# Shaping an antibody against Immunity protein 51

Our target is Immunity protein 51 from Chryseobacterium, possibly a single domain of it: MEYNFNELLLPDDIFEIVQEEGFWETDEYAPFFIEINFVKGDTEEGDFLFSVQFDPGSSEFEQSNIFISSRGYEQNGYGWAEFLATELQRCSPQTFESLEFDPEAETCSIATVSKDAFHIMLECLQNIFRNIRISQN

We start from this antibody Fv: VH: EVQLVESGGGLVQPGGSLRLSCAASGFTLSGHYMHWVRQAPGKGLEWVSAIYANFGYTYYADSVKGRFTISRDNSKNTLYLQMNSLRAEDTAVYYCARVDIDPELFPRFLDVWGQGTLVTVSS VL: DIQMTQSPSSLSASVGDRVTITCQASQDLFIIVNWYQQKPGKAPKLLIYDTSILHTGVPSRFSGSGSGTDFTFTISSLQPEDIATYYCQQQWNGKWTFGQGTKVEIK

Here is the predicted structure of the unmutated complex.
Amino acid sequence: MEYNFNELLLPDDIFEIVQEEGFWETDEYAPFFIEINFVKGDTEEGDFLFSVQFDPGSSEFEQSNIFISSRGYEQNGYGWAEFLATELQRCSPQTFESLEFDPEAETCSIATVSKDAFHIMLECLQNIFRNIRISQN
Amino acid sequence: EVQLVESGGGLVQPGGSLRLSCAASGFTLSGHYMHWVRQAPGKGLEWVSAIYANFGYTYYADSVKGRFTISRDNSKNTLYLQMNSLRAEDTAVYYCARVDIDPELFPRFLDVWGQGTLVTVSS
Amino acid sequence: DIQMTQSPSSLSASVGDRVTITCQASQDLFIIVNWYQQKPGKAPKLLIYDTSILHTGVPSRFSGSGSGTDFTFTISSLQPEDIATYYCQQQWNGKWTFGQGTKVEIK
């Protein structure tokens, strides 16, 4: 399965939507779930939190779980967080500094308040999963 | 030169406690997975524990879970193994070891090992 | 958890002989296997990783192969300095496992 986050287009009025509704989300990139939340911050307008989440236990991750497991990672949200943190640091150290990981046993979630960092992080994820798929062939 | 040096081994009674140290030089511990591996006299290698580089998640062999705690102090560049409720079967040489995690490599093998420190659990 | 059964437990061979050591995994998973050499009184040393890739500086007489549950380590022409105990090792789901070891001696 090829993930193409480069085609992620946010609505032109995304910040108005999120401020009014509290959030915006899409499942267009399942098994990844993308969500933007309005978070009260230090600015007059508030902050926006951009997140991507996935459930390693879903069938779409079976082969990827084999890959990380054979390389020493636990096949759950904690193991994926460690693996992705290592790979995202390699892909873009500056972007990694802005990322917040919120893993649990059944989920892995990565978030940032920076729209630019979020897009770079998604591009990194696309490359990471492509490399996993290639290494298994 | 990359080195790992274990210390803190010795003789301890069953039920006792001991803390092993592993001093790293030539590299920064915080960027690496670190492991403890033990070897009972005349026996094979047995994996004991790991601590992950990024979030400090810890993993243990079933034989030591609940009794041993792996930790590190990045300011001292030192790895620790706190061993509680020690048993005769914990008698071994304890090695600390590093996973070679170049940013372009996945964790795959233990590339740097210390010389080991002997722990003897005997009444 | 995956158990690694290594055989033989020991062997004795002449200089120049081909030596073969096997490891069998308890489950048929897509695992990779590393091989270590340990000389008496010393810490283990990596020889082969990712089932078949020689670590930097390791002589070409050492090789590894295998897939599924069956993995093989070979010394194509045994040398006196190869007297050691050899271990296979794998990792799965956050846990690491060594084989029991194979002691290699010269006749």
């Amino acid at each position: 399965m090829e993930y193409n986050f480069n085609e992620l287009l946010l609505p032109d009025d995304i910040f108005e939507i999120v401020q009014e509704e509290g959030f915006w989300e899409t499942d267009e990139y399942a098994p990844f779930f993308i969500e933007i939340n309005f978070v009260k911050g230090d600015t007059e307008e508030g902050d926006f939190l951009f997140s991507v989440q996935f459930d390693p236990g879903s069938s779409e991750f079976e082969q990827s779980n084999i890959f990380i497991s054979s390389r020493g990672y636990e096949q759950n949200g904690y193991g994926w967080a460690e693996f992705l943190a290592t790979e995202l640091q390699r892909c873009s150290p500056q972007t990694f500094e802005s990322l917040e990981f919120d893993p649990e046993a059944e989920t892995c979630s990565i978030a940032t308040v920076s729209k630019d960092a979020f897009h770079i992080m998604l591009e990194c994820l696309q490359n990471i999963f492509r490399n996993i798929r290639i290494s298994q062939n | 030169e990359v080195q790992l040096v274990e210390s803190g081994g010795g003789l301890v009674q069953p039920g006792g406690s001991l803390r092993l140290s592993c001093a790293a030089s030539g590299f920064t511990l915080s960027g690496h997975y670190m492991h403890w591996v033990r070897q009972a006299p005349g026996k094979g290698l047995e994996w004991v524990s790991a601590i992950y580089a990024n979030f400090g998640y810890t993993y243990y062999a079933d034989s030591v879970k609940g009794r041993f705690t792996i930790s590190r102090d990045n300011s001292k560049n030192t790895l620790y193994l706190q061993m509680n409720s020690l048993r005769a079967e914990d008698t071994a040489v304890y090695y600390c070891a590093r996973v070679d995690i170049d940013p372009e490599l996945f964790p795959r093998f233990l590339d740097v090992w210390g010389q080991g420190t002997l722990v003897t659990v005997s009444s | 958890d995956i158990q690694m059964t290594q055989s033989p437990s020991s062997l004795s061979a002449s200089v120049g002989d081909r030596v073969t050591i096997t490891c069998q995994a308890s489950q048929d998973l897509f695992i990779i296997v590393n091989w270590y050499q340990q000389k008496p009184g010393k810490a283990p040393k990596l020889l082969i990783y990712d089932t078949s890739i020689l670590h930097t500086g390791v002589p070409s007489r050492f090789s590894g192969s295998g897939s599924g549950t069956d993995f093989t380590f070979t010394i194509s022409s045994l040398q006196p300095e190869d007297i050691a105990t050899y271990y296979c090792q794998q990792q799965w789901n956050g846990k690491w496992t060594f084989g029991q070891g194979t002691k290699v001696e010269i006749k």

The site is largely helical. Along it we find Ile66 to Arg71, a loop from Gly72 to Gln75, and then Tyr78 to Arg90, where acidic Glu82 lies among nonpolar surfaces. Phe101 contributes from a strand.

Binder residues carry HC or LC for heavy or light chain, and unmarked residues belong to the target. Numbering runs sequentially along each chain, without an antibody scheme. Every structure and binding effect here is computed by a model, not measured. Each step mutates the parent sequence, our best design so far.

## 1. HC positions 56 and 57

We begin with HC p.Gly56Leu/p.Tyr57Asn, which is predicted to be neutral. In CDR-H2, HC Tyr57 rests against Tyr78 and Glu82. Asparagine only brushes them, and HC Leu56 finds no lasting contact. The ring therefore seems dispensable, at least in this pairing. We keep the parent sequence.

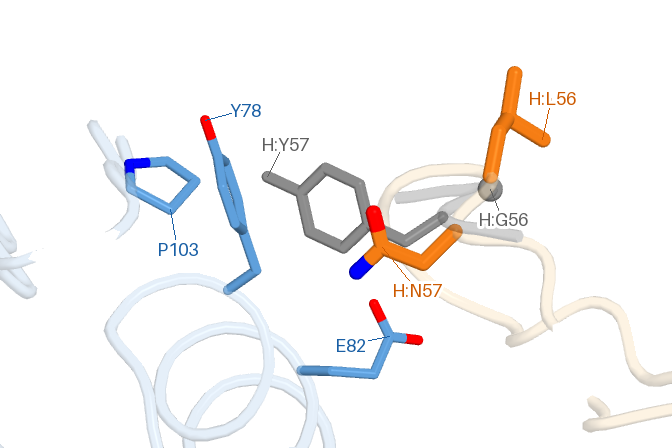
HC p.Gly56Leu/p.Tyr57Asn, with old side chains gray, new ones orange, and target Tyr78, Glu82 and Pro103 blue. In every panel, a dashed line is a polar contact in that particular model; the discussion ignores those that don't recur across predictions.

## 2. HC positions 54 and 55

Next, HC p.Asn54His/p.Phe55Arg is predicted to be strongly deleterious. HC Asn54 hydrogen-bonds to Glu82, Thr86 and Gln89, while HC Phe55 covers Ala81, Glu82, Ala85 and Phe101. The model cannot place the variant reliably. Arginine may suit that largely nonpolar patch poorly, but we cannot separate the mutations, and we drop both.

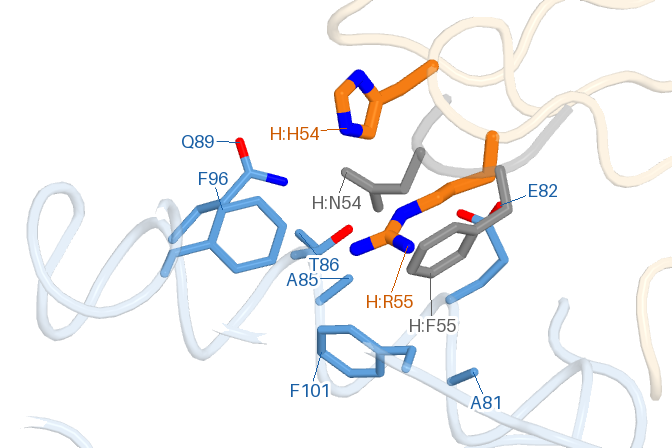
HC p.Asn54His/p.Phe55Arg overlaid on the parent pose, near Glu82, Ala85, Thr86 and Phe101.

## 3. HC position 57

With HC p.Tyr57Glu, the antibody is far less likely to bind, by the model, and we discard it. No dependable pose emerges. Since step 1 tolerates losing the ring's contacts with Tyr78 and Glu82, the likelier problem is a negative charge beside Glu82.

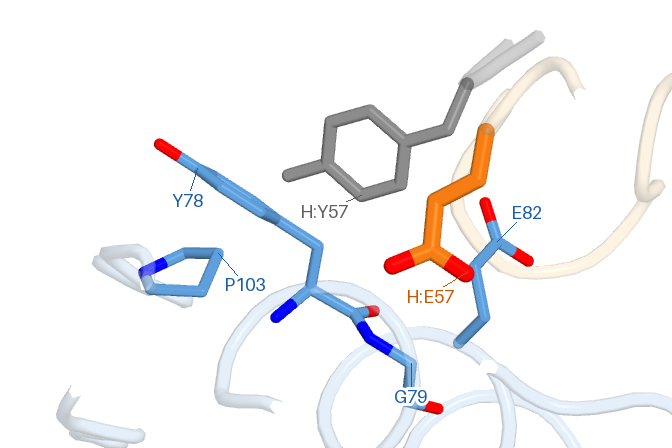
HC p.Tyr57Glu overlaid on the parent pose, near Tyr78, Glu82 and Pro103.

## 4. HC positions 52 and 54, LC position 96

HC p.Tyr52Arg/p.Asn54Tyr with LC p.Trp96Leu is predicted to be highly deleterious. In the parent, HC Tyr52 hydrogen-bonds to the Gly72 backbone and lies against Tyr73 and Glu82, HC Asn54 supplies its polar network, and LC Trp96 grazes Gly72. Disturbing these together may cost too much, though the variant offers no trustworthy structure to check. The parent sequence stays.

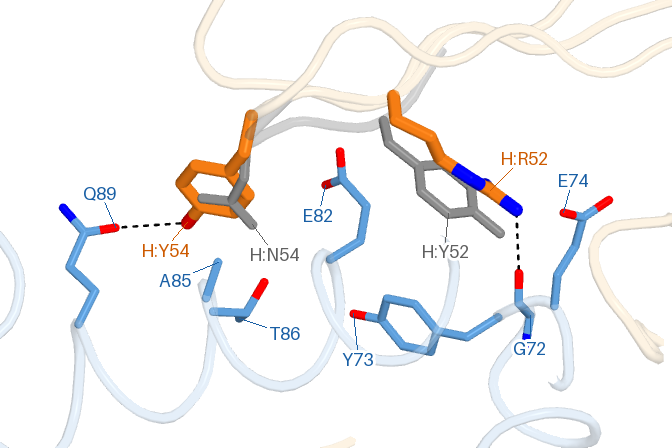
HC p.Tyr52Arg/p.Asn54Tyr with Gly72, Tyr73, Glu82 and Thr86.

## 5. HC position 104, LC position 93

Now take HC p.Glu104Gln with LC p.Asn93Leu: the prediction is strongly deleterious, so neither is kept. HC Glu104 only skims Arg90. LC Asn93, in CDR-L3, hydrogen-bonds to the Gln75 backbone, which a leucine side chain cannot do. That loss is a plausible cause, but the mutations come together and the variant's placement is uncertain.

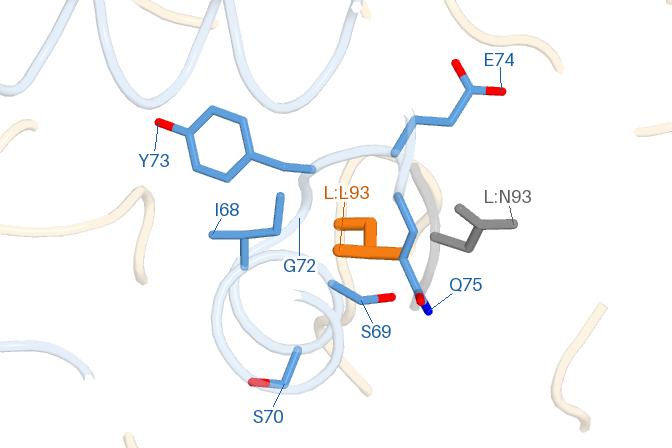
LC p.Asn93Leu overlaid on the parent pose, near Ser69, Glu74 and Gln75.

## 6. LC position 93

LC p.Asn93Asp is predicted to be beneficial and gives us a new parent sequence. Aspartate gives up packing against Glu74 and Gln75, but retains the hydrogen bonds to Ser69 and the Gln75 backbone and adds a backbone-to-backbone bond with Ser69. Nearby, LC Ile32 settles against Ser70 and Arg71, and LC Gln91 pairs backbones with Gly72. A better-seated light chain may explain the gain.

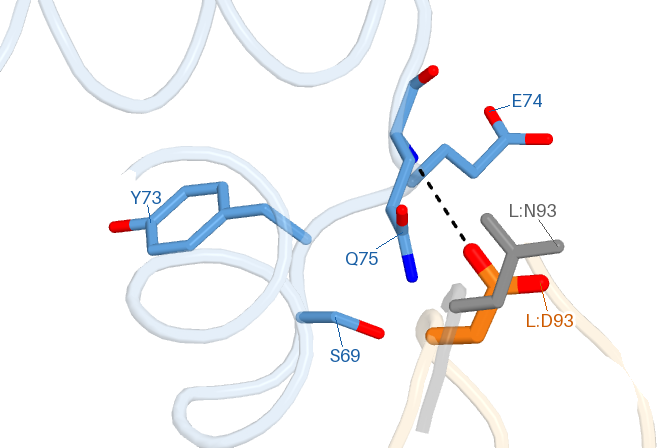
LC p.Asn93Asp with Ser69, Tyr73, Glu74 and Gln75.

## 7. LC position 92

Next door, LC p.Trp92Tyr is predicted to be deleterious. Tryptophan spreads across Ile66, Ser69 and Ser70. Tyrosine keeps the Ser69 contact and hydrogen-bonds to Gln75, but that bond apparently cannot repay the lost coverage. We retain the larger ring.

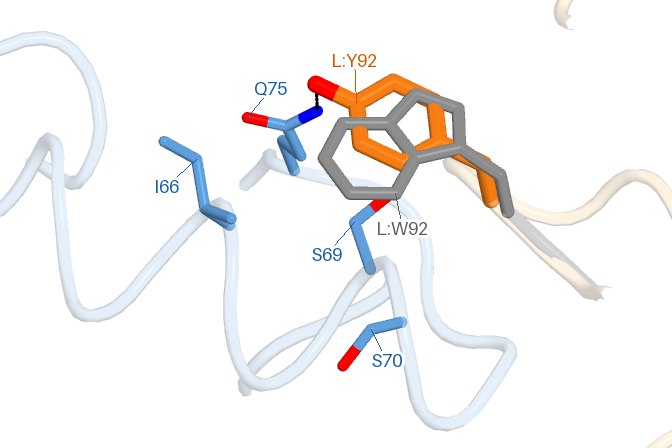
LC p.Trp92Tyr with Ile66, Ser69, Ser70 and Gln75.

## 8. HC positions 33 and 54, LC position 93

HC p.Tyr33His/p.Asn54His with LC p.Asp93Asn makes the antibody more likely to bind, by the model, and all three enter the parent sequence. In CDR-H1, HC His33 preserves the packing and hydrogen bond with Tyr73 while releasing Glu82 and Thr86. HC His54 still hydrogen-bonds to Thr86, and now also lies against it and Phe96. LC Asn93 regains contact with Glu74.

Elsewhere, CDR-H3 gains contacts with Arg90 and Ile132, while HC Ile101 leaves Thr86 and LC Gln91 loses its bond to Ser70. No mutation earns the credit alone. Still, HC His54 is accommodated here, which casts suspicion on the arginine in step 2.

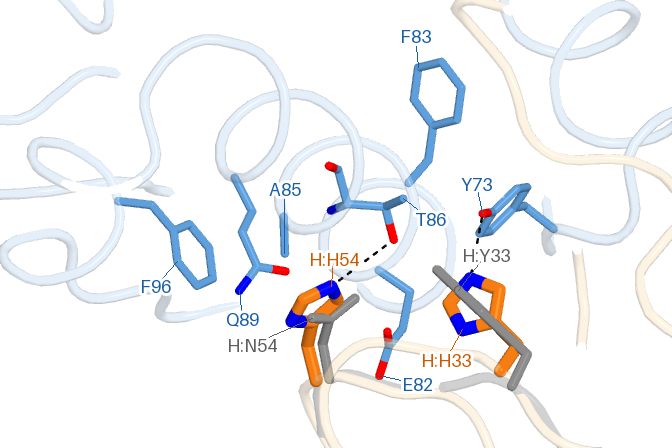
HC p.Tyr33His/p.Asn54His with Tyr73, Glu82, Thr86 and Phe96.

## 9. HC position 102, LC position 94

HC p.Asp102Glu with LC p.Gly94Ala is predicted to be beneficial, and we carry both forward. The HC mutation gives up a faint contact with Arg90. Where LC Gly94 merely brushes Gly72 and Tyr73, alanine rests on Glu74 and bonds to it through its own backbone.

LC Gln91 and LC Asn93 gain hydrogen bonds to Ser70 and Ser69, respectively, while HC Tyr59 and HC Leu105 lose theirs to Glu74 and Arg90. Alanine is less flexible than glycine and may steady CDR-L3, although this pair does not isolate its effect.

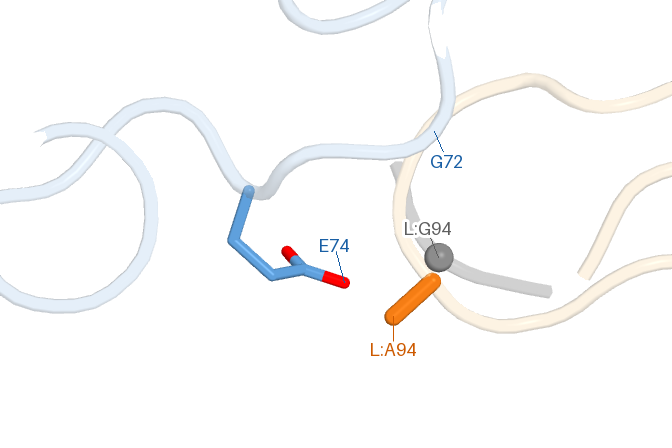
LC p.Gly94Ala with Gly72 and Glu74.

## 10. HC position 53, LC position 92

For HC p.Ala53Pro with LC p.Trp92Tyr, the prediction is deleterious, and the parent sequence stands. Proline, like alanine, hardly reaches Glu82. LC Tyr92 again trades Ile66 and Ser70 for a bond to Gln75, and CDR-H3 loses contacts with Arg90 and Asn131. The tyrosine fits step 7, though proline may contribute.

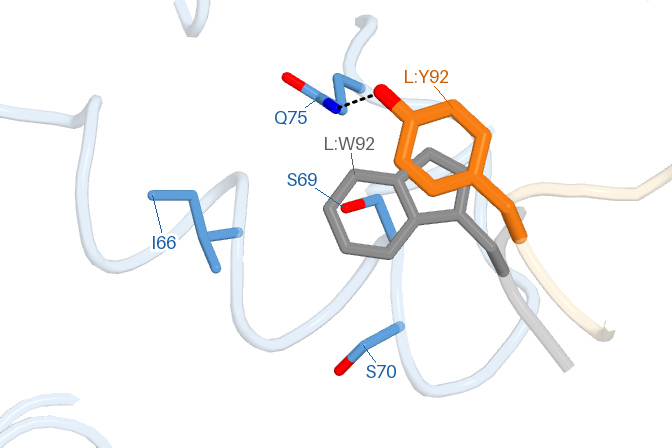
LC p.Trp92Tyr beside Ile66, Ser69, Ser70 and Gln75.

## 11. HC position 33, LC positions 30 and 92

HC p.His33Tyr with LC p.Phe30Leu/p.Trp92Phe is far less likely to bind, by the model, and is set aside. The antibody adopts a different pose. HC Tyr33 bonds to Asn6 in place of Tyr73. Both LC positions leave Ile66, with LC Leu30 meeting Phe67, Ile128 and Ile132, and LC Phe92 meeting Arg90 and Cys91. Perhaps the larger aromatics help hold the original orientation.

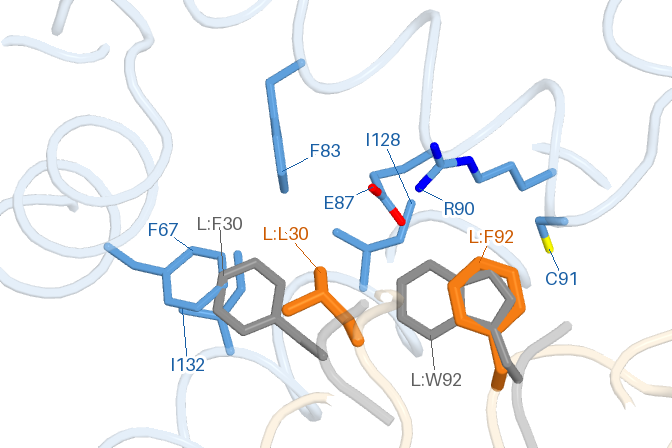
LC p.Phe30Leu/p.Trp92Phe near Phe67, Arg90, Cys91 and Ile132, with the parent overlaid on the new pose.

## 12. HC positions 53 and 55, LC position 93

HC p.Ala53His/p.Phe55Leu with LC p.Asn93Lys is predicted to be strongly deleterious, so we keep none of them. HC His53 makes only glancing contact, HC Leu55 loses Ala85, and between them HC His54 loses hydrogen bonds to Glu82 and Thr86. LC Lys93 touches more of the target loop but loses the side-chain bond to Ser69. The lost interactions may outweigh the added packing.

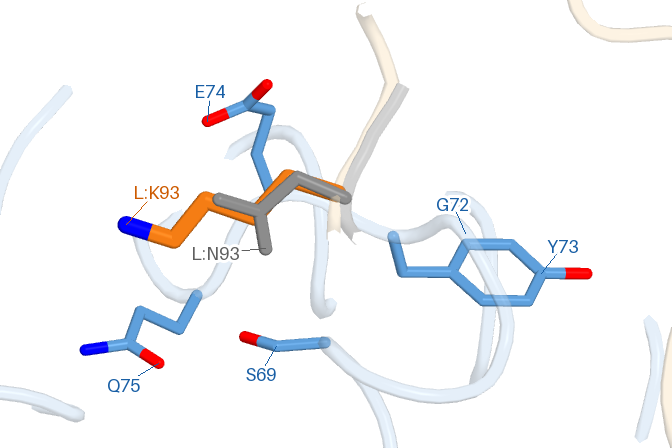
LC p.Asn93Lys with Ser69, Tyr73, Glu74 and Gln75.

## 13. HC positions 33 and 108, LC position 30

Combining HC p.His33Tyr/p.Arg108Met with LC p.Phe30Leu makes binding much less likely, by the model. In the parent, HC His33 holds Tyr73, LC Phe30 touches Ile66, and HC Arg108 forms a salt bridge with Glu87 despite nearby Arg90. Now the pose shifts, and none of the replacements keeps a stable contact. Losing the charge pair may be part of the cause. We stay with the parent sequence.

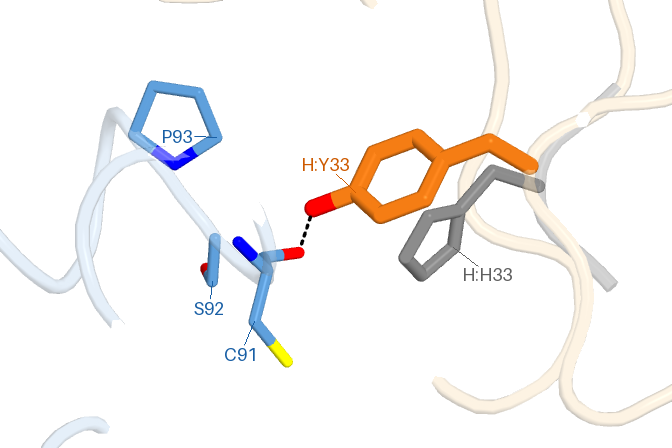
HC p.His33Tyr near Cys91, Ser92 and Pro93, with the parent overlaid on the new pose.

## 14. HC positions 33 and 55

HC p.His33Tyr/p.Phe55His is predicted to be highly deleterious and is not retained. The model finds no convincing pose. Histidine is smaller and more polar than phenylalanine, so it may cover Ala81, Ala85 and Phe101 poorly. Alternatively, HC Tyr33, beside Tyr73, may fit badly now that HC His54 is present.

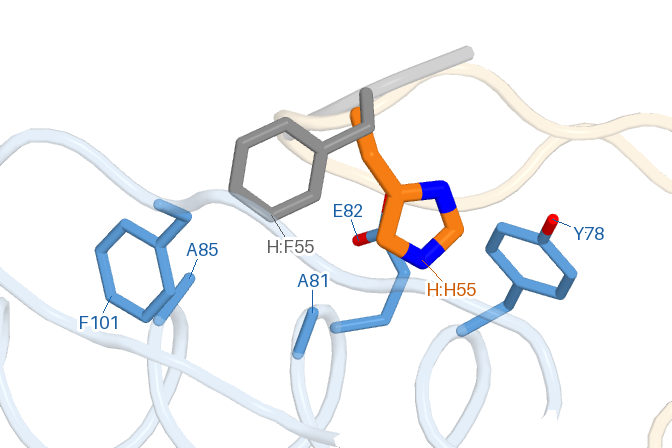
HC p.Phe55His overlaid on the parent pose, near Ala81, Glu82, Ala85 and Phe101.

## What this target wants

Our best design is the one from step 9: VH: EVQLVESGGGLVQPGGSLRLSCAASGFTLSGHHMHWVRQAPGKGLEWVSAIYAHFGYTYYADSVKGRFTISRDNSKNTLYLQMNSLRAEDTAVYYCARVDIEPELFPRFLDVWGQGTLVTVSS VL: DIQMTQSPSSLSASVGDRVTITCQASQDLFIIVNWYQQKPGKAPKLLIYDTSILHTGVPSRFSGSGSGTDFTFTISSLQPEDIATYYCQQQWNAKWTFGQGTKVEIK

It carries HC p.Tyr33His/p.Asn54His/p.Asp102Glu and LC p.Gly94Ala, with LC position 93 back at asparagine. By the model, it is far more likely to bind than the start, and its interface is confidently predicted.

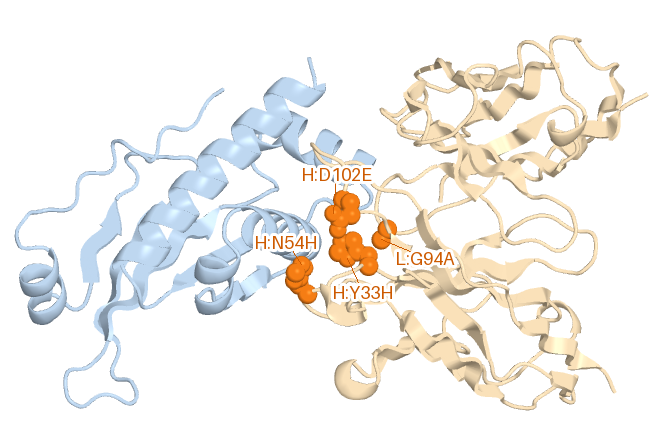
The final complex, with the target pale blue, the binder pale orange, and side chains that differ from the start as orange spheres.

Around the Glu82 helix, the predictions favor a nonpolar aromatic, HC Phe55, beside a hydrogen-bonding ring, HC His54. They favor HC His33 and HC Tyr52 against Tyr73, and positive HC Arg108 opposite Glu87. These preferences come from combined mutations. HC Phe106, lying on Phe67 and Phe83, and LC Asp50, paired with Arg71, also carry the interface but remain untested.

Along Ile66 to Gln75, the predictions favor broad aromatic coverage from LC Trp92 and probably LC Phe30, a short polar asparagine or aspartate at LC 93, and, tentatively, a small alanine at LC 94.

The clearest things to avoid are glutamate at HC 57 and a smaller ring at LC 92. With less certainty, the predictions also argue against replacing HC Phe55, putting leucine or lysine at LC 93, or restoring HC Tyr33 alongside HC His54.